# Mutating a nanobody against a DUF1659 protein

The target is a DUF1659 domain-containing protein from Bacillaceae. Its binding site combines a partly hydrophobic helix face, a strand available for backbone pairing and the loop between them.

Target sequence: MAQGMLKDTQMRLVFETGLNEKGEPVYKGKSFNNVKKDATIDQIYQAALAISGLCSYPLNAVERNDSLDVIA

Starting nanobody: QVQLVESGGGVVQPGRSLRLSCAASGFIDNIIFDGWYRQAPGKQRELVARIMSIGGTINYADSVKGRFTISRDNSKNTMYLQMNSLKPEDTAVYYCAAFIRINDNYARTHWGQGTQVTVSS

All structures are computed, and each effect reflects a prediction of interface quality rather than a measurement. Numbering is sequential along each chain and follows no antibody scheme.

Initially, the nanobody's third binding loop, CDR3, pairs with target strand residues N60 to R64. Binder F99 touches target Y45, L59 and V62, and binder R101 forms a salt bridge with target D42. Each mutant is built on the running best and compared with it.

## 1. N105Y+A107M

Q: What do two larger side chains in CDR3 do?

A: N105Y+A107M is computed to be favorable and becomes the running best. Both positions keep their backbone hydrogen bonds to the target strand. The tyrosine also lies against target R64, while methionine reaches target Y45, L49 and V62. Covering this hydrophobic patch probably helps, though neither mutation is tested alone.

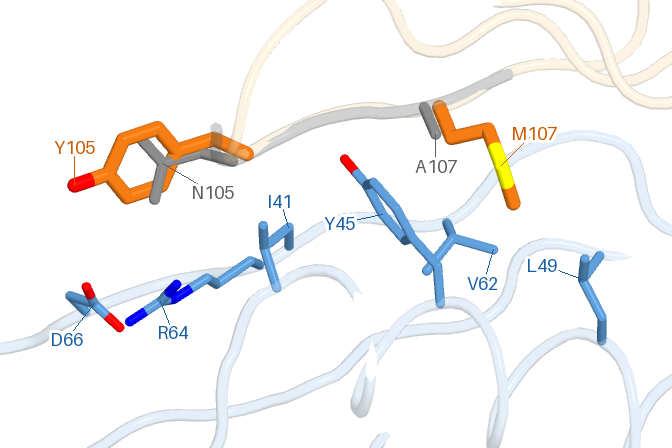
N105Y+A107M near target Y45, L49, V62 and R64, with old side chains gray, new ones orange and target residues blue. The close-ups each come from a single predicted structure, whose polar contacts are dashed; the description keeps to bonds found in a majority of the models.

## 2. I54V+N103E+M107I

Q: What follows from trimming CDR2 while adding charge and branching to CDR3?

A: Predicted affinity is far lower for I54V+N103E+M107I, which is dropped. Valine only grazes target Q46, and glutamate loses the asparagine's backbone hydrogen bond to target Y45. Isoleucine preserves strand pairing but lacks methionine's side-chain contacts with target L49 and V62, so shorter reach may contribute.

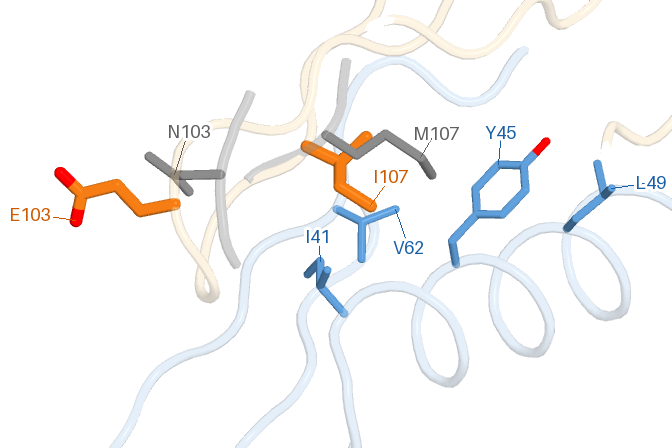
M107I and N103E with target I41, Y45, L49 and V62.

## 3. T109L

Q: How does leucine compare with threonine late in CDR3?

A: T109L is predicted to be deleterious, so threonine stays. Leucine still touches and pairs with target N60, but has no hydroxyl to bond to the backbone of target L59. That missing bond is a likely cause, although binder Q44 also leaves target G18.

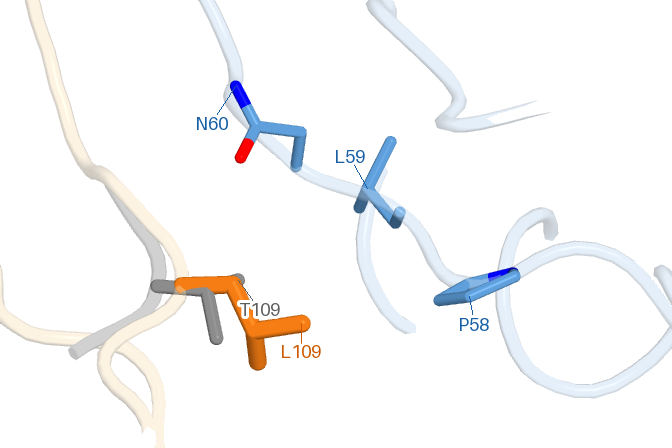
T109L beside target P58, L59 and N60.

## 4. Y106L

Q: What happens when a CDR3 ring over the target strand becomes leucine?

A: The predicted effect of Y106L is positive, and it is carried forward. The backbone hydrogen bond to target Y45 persists, while the ring's contacts with target A61 and E63 disappear. Nothing replaces them, so the contacts do not explain the gain.

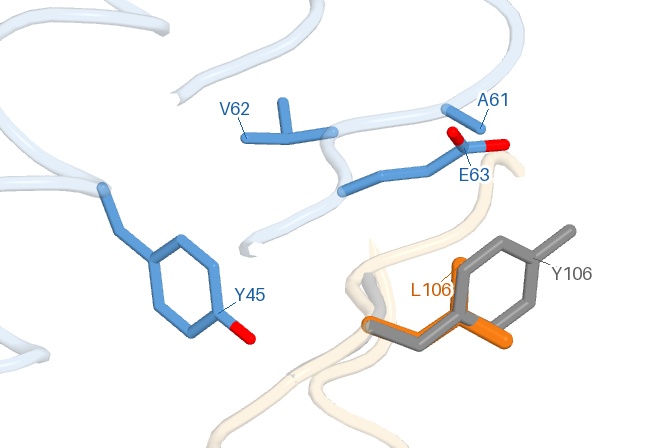
Y106L with target Y45, A61, V62 and E63.

## 5. Y105F

Q: Does the hydroxyl of binder Y105 matter?

A: Y105F is predicted to be neutral, and the running best keeps tyrosine. Either residue rests against target R64 and pairs with its backbone, suggesting that the hydroxyl adds little.

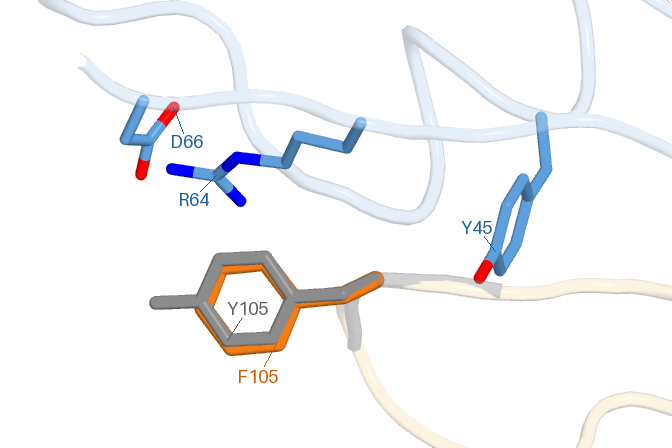
Y105F near target Y45, R64 and D66.

## 6. I32L+M52E

Q: What comes of changing the CDR1 and CDR2 residues that meet target L49?

A: I32L+M52E leaves predicted affinity about the same and is not kept. The new leucine only brushes target L49, and glutamate gives up methionine's contact there for a faint one with target G53. The original contacts appear dispensable in this setting.

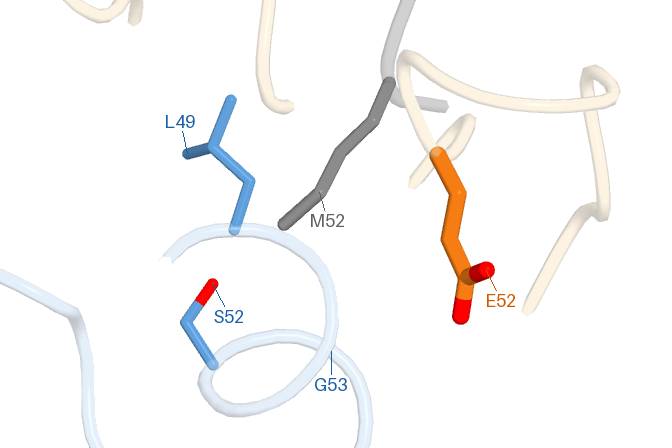
M52E near target L49, S52 and G53.

## 7. Y105S+T109I

Q: How do serine and isoleucine fare at opposite ends of the paired CDR3 segment?

A: Y105S+T109I is computed to be unfavorable and is discarded. Serine maintains the contacts with target R64. Isoleucine keeps backbone pairing but loses threonine's side-chain hydrogen bonds to target L59 and N60. The resemblance to T109L points to the missing hydroxyl, though contacts along the target helix also rearrange.

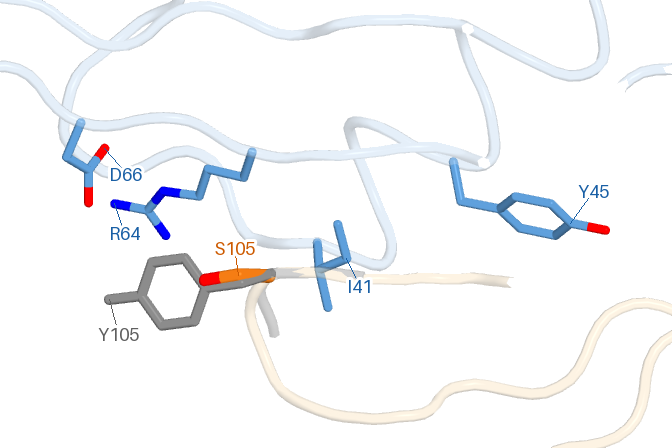
Y105S with target I41, Y45, R64 and D66.

## 8. M52T+R101L

Q: What if a CDR2 methionine shrinks and a CDR3 arginine turns hydrophobic?

A: Predicted affinity is lower with M52T+R101L, so the running best stands. The salt bridge to target D42 is gone, and the leucine instead meets target R12, V14 and K28. Binder position 52 moves from target L49 to N60. Such different partners suggest a changed pose, perhaps because the charge pair helped orient the nanobody.

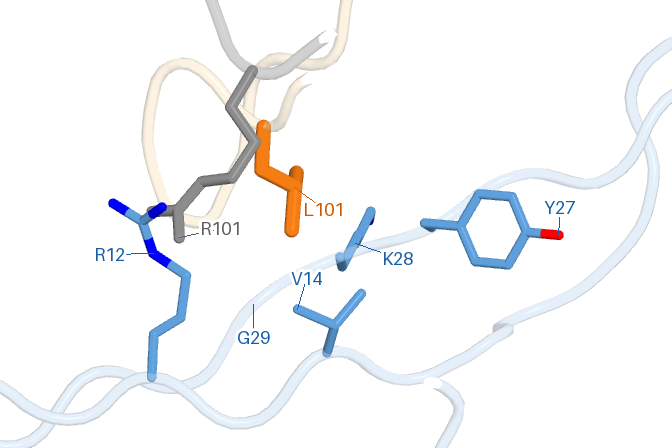
R101L near target R12, V14 and K28, with the old binder laid onto the new pose.

## 9. D104N+L106D+R108F

Q: How does CDR3 respond to redistributed charges and an added ring?

A: The predicted effect of D104N+L106D+R108F is strongly negative, and it is rejected. Previously, binder D104 touched target I41, the binder L106 backbone bonded to target Y45, and binder R108 skimmed target N60 and A61. The mutant cannot be placed reliably. Repulsion between the new aspartate and target E63 is conceivable, but there are no contacts to confirm it.

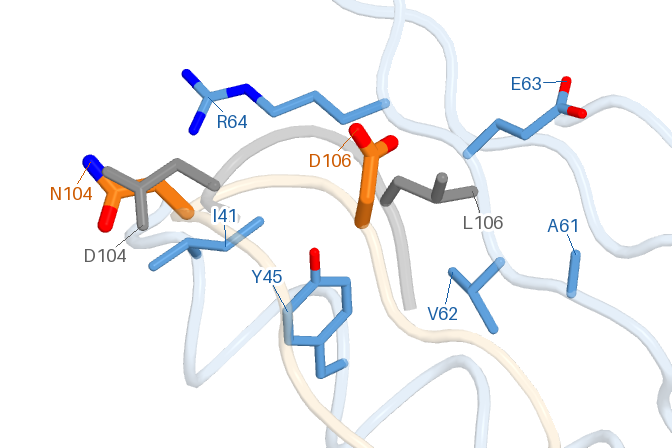
D104N and L106D laid onto the earlier pose, near target I41, Y45 and E63.

## 10. F33Y+M52L+L106Y

Q: What results from restoring binder Y106 alongside conservative changes in CDR1 and CDR2?

A: F33Y+M52L+L106Y is predicted to be deleterious and is set aside. Binder Y33 gains contact with target L49, which binder L52 touches as methionine did. The restored ring again covers target A61 and E63. Undoing Y106L plausibly accounts for the decline, despite these added contacts.

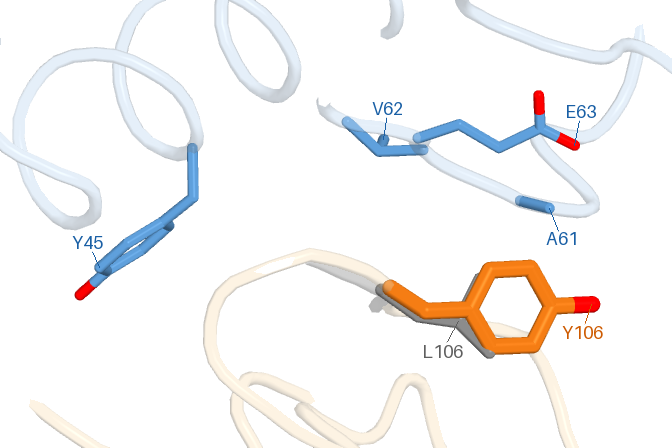
L106Y beside target Y45, A61, V62 and E63.

## 11. R50K+D104G

Q: What do lysine in CDR2 and glycine in CDR3 do together?

A: R50K+D104G is computed to be highly unfavorable and is dropped. Binder R50 had bonded to the backbone of target C55, and binder D104 had touched target I41, but the mutant has no dependable pose. Lysine lacks arginine's hydrogen-bond geometry and glycine loosens loops, so either could be responsible.

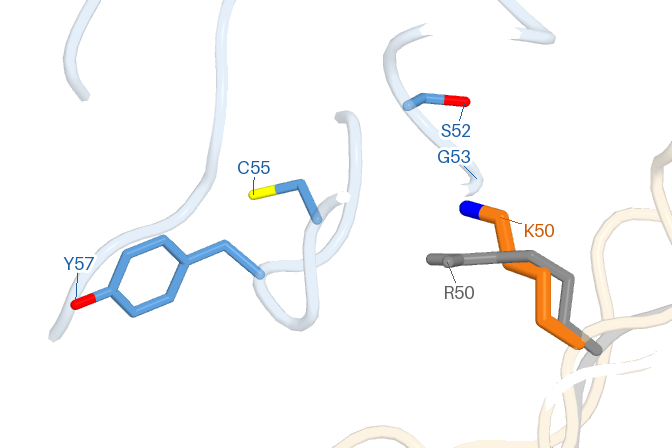
R50K laid onto the earlier pose, near target S52, G53, C55 and Y57.

## 12. R50Q+D104W+Y105A

Q: What if binder positions 50 and 104 lose their charges and the aromatic bulk moves by one residue?

A: Predicted affinity is much lower for R50Q+D104W+Y105A, which is not kept. Glutamine loses the bond to target C55 and hardly reaches target S52 and G53. Tryptophan leans on target R64 rather than I41, while alanine retains only backbone pairing. Binder R50 and D104 again change together, so their roles cannot be separated.

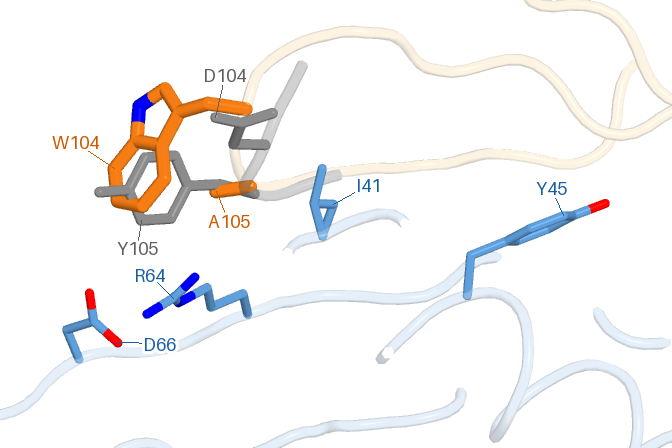
Y105A and D104W with target I41, Y45, R64 and D66.

## 13. M52E+I54K+L106Y

Q: How do charged CDR2 residues combine with tyrosine at binder position 106?

A: M52E+I54K+L106Y has a negative predicted effect, leaving the running best unchanged. Neither charged residue holds a contact, whereas their predecessors together covered target Q46 and L49. Tyrosine returns to target A61 and E63. This reversal, shared with mutant 10, is again a suspect.

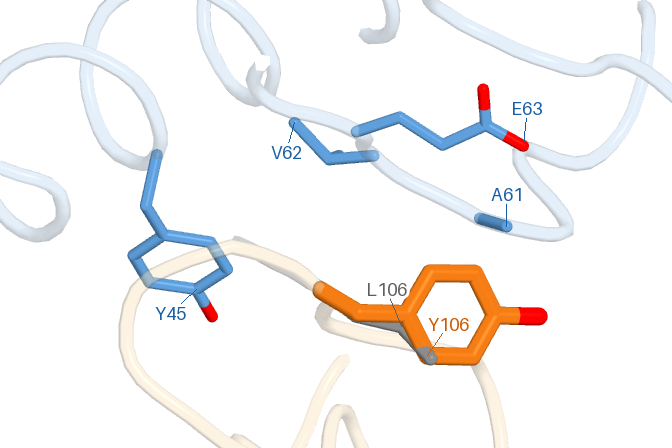
L106Y with target Y45, A61, V62 and E63.

## 14. T109Y

Q: How does an aromatic hydroxyl compare with threonine's?

A: T109Y is predicted to be strongly deleterious, and threonine remains. Backbone pairing with target N60 survives, but the side-chain hydrogen bonds vanish. The pose shifts, separating binder framework residues Y37 and Q44 from target P58 and G18. Tyrosine probably holds its hydroxyl too far out and is too bulky here.

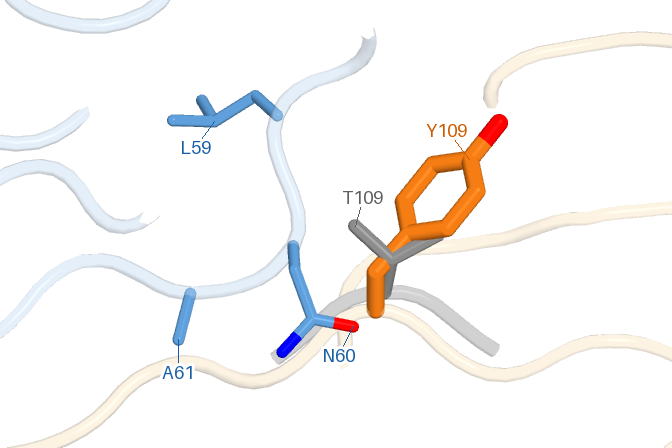
T109Y beside target L59, N60 and A61.

## 15. R50K+F99R

Q: What happens when lysine in CDR2 accompanies a new arginine in CDR3?

A: R50K+F99R gives far lower predicted affinity and is discarded. No trustworthy pose emerges. Binder F99 had rested against target L49 and L59, a nonpolar setting where burying a charge should be costly. However, R50K also removes the arginine that bonded to target C55 and could contribute, as in mutant 11.

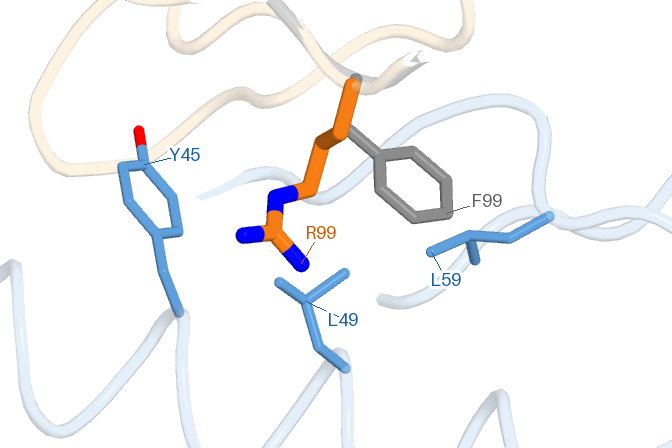
F99R laid onto the earlier pose, near target Y45, L49 and L59.

## 16. F99L+R108K

Q: What about smaller CDR3 side chains of similar chemistry?

A: F99L+R108K is computed to be neutral and is not adopted. Leucine keeps contact with target L59 but not L49, and lysine skims target N60 and A61 as arginine did. Binder D104 and M107 also lose contacts with the helix. Hydrophobic character may matter more than a ring at binder position 99.

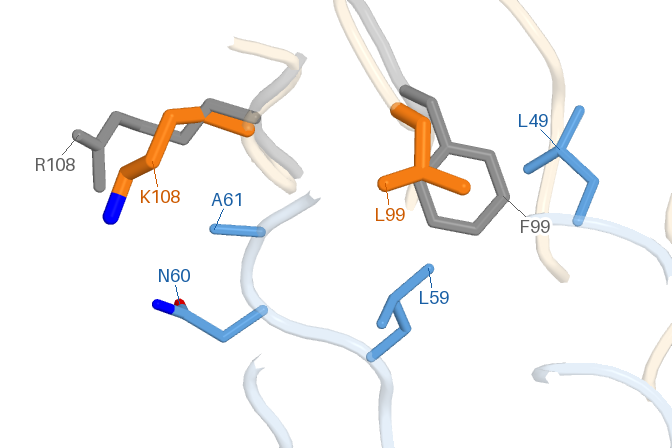
F99L+R108K with target L49, L59, N60 and A61.

## 17. I32L+F33Y+I54R

Q: What follows from adjusting CDR1 and placing arginine in CDR2?

A: I32L+F33Y+I54R is predicted to be beneficial and becomes the running best. Binder position 32 moves from target L49 to Y45, and the new tyrosine touches both, where phenylalanine had no lasting contact. Arginine gives up isoleucine's contacts with target Q46 and L49. Meanwhile, binder F99 trades target L49 for Y45 and V62, and binder Q44 bonds to the backbone of target G18. Better coverage of the helix is a plausible reason, but no mutation is isolated.

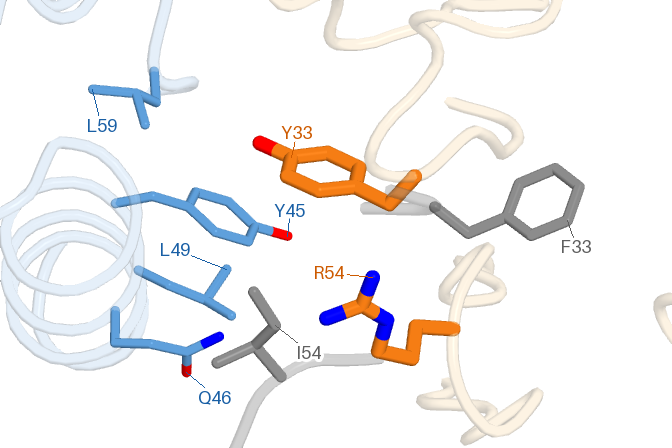
F33Y and I54R near target Y45, Q46, L49 and L59.

## The overall best

The best design carries I32L+F33Y+I54R+N105Y+Y106L+A107M. Its predicted affinity is far higher than that of the starting nanobody, and its interface is modelled with confidence.

Final sequence: QVQLVESGGGVVQPGRSLRLSCAASGFIDNILYDGWYRQAPGKQRELVARIMSRGGTINYADSVKGRFTISRDNSKNTMYLQMNSLKPEDTAVYYCAAFIRINDYLMRTHWGQGTQVTVSS

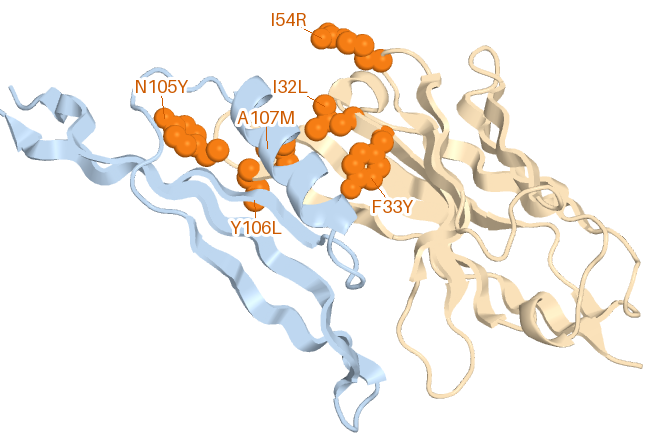
The final complex, with the target pale blue, the binder pale orange and side chains that differ from the start as orange spheres.

## What this target wants

The predictions favor a CDR3 whose backbone pairs with target R64, V62 and N60 through binder positions 105, 107 and 109. Single mutations give the clearest guidance: threonine at 109, whose hydroxyl reaches the target backbone, leucine over tyrosine at 106, and either tyrosine or phenylalanine at 105.

Around target Y45, L49 and V62, the predictions favor hydrophobic cover, though this evidence comes from combined mutations. The binder supplies a long, flexible methionine at 107, phenylalanine or leucine at 99, and L32 with Y33. Binder R101 complements target D42, while framework residues Y37, Q44 and R45 extend the interface to target P58, G18 and E16.

The predictions argue against larger replacements for binder T109. They also disfavor combinations that put isoleucine at 107, add charge at 99 or 106, or replace binder R50, R101 or D104.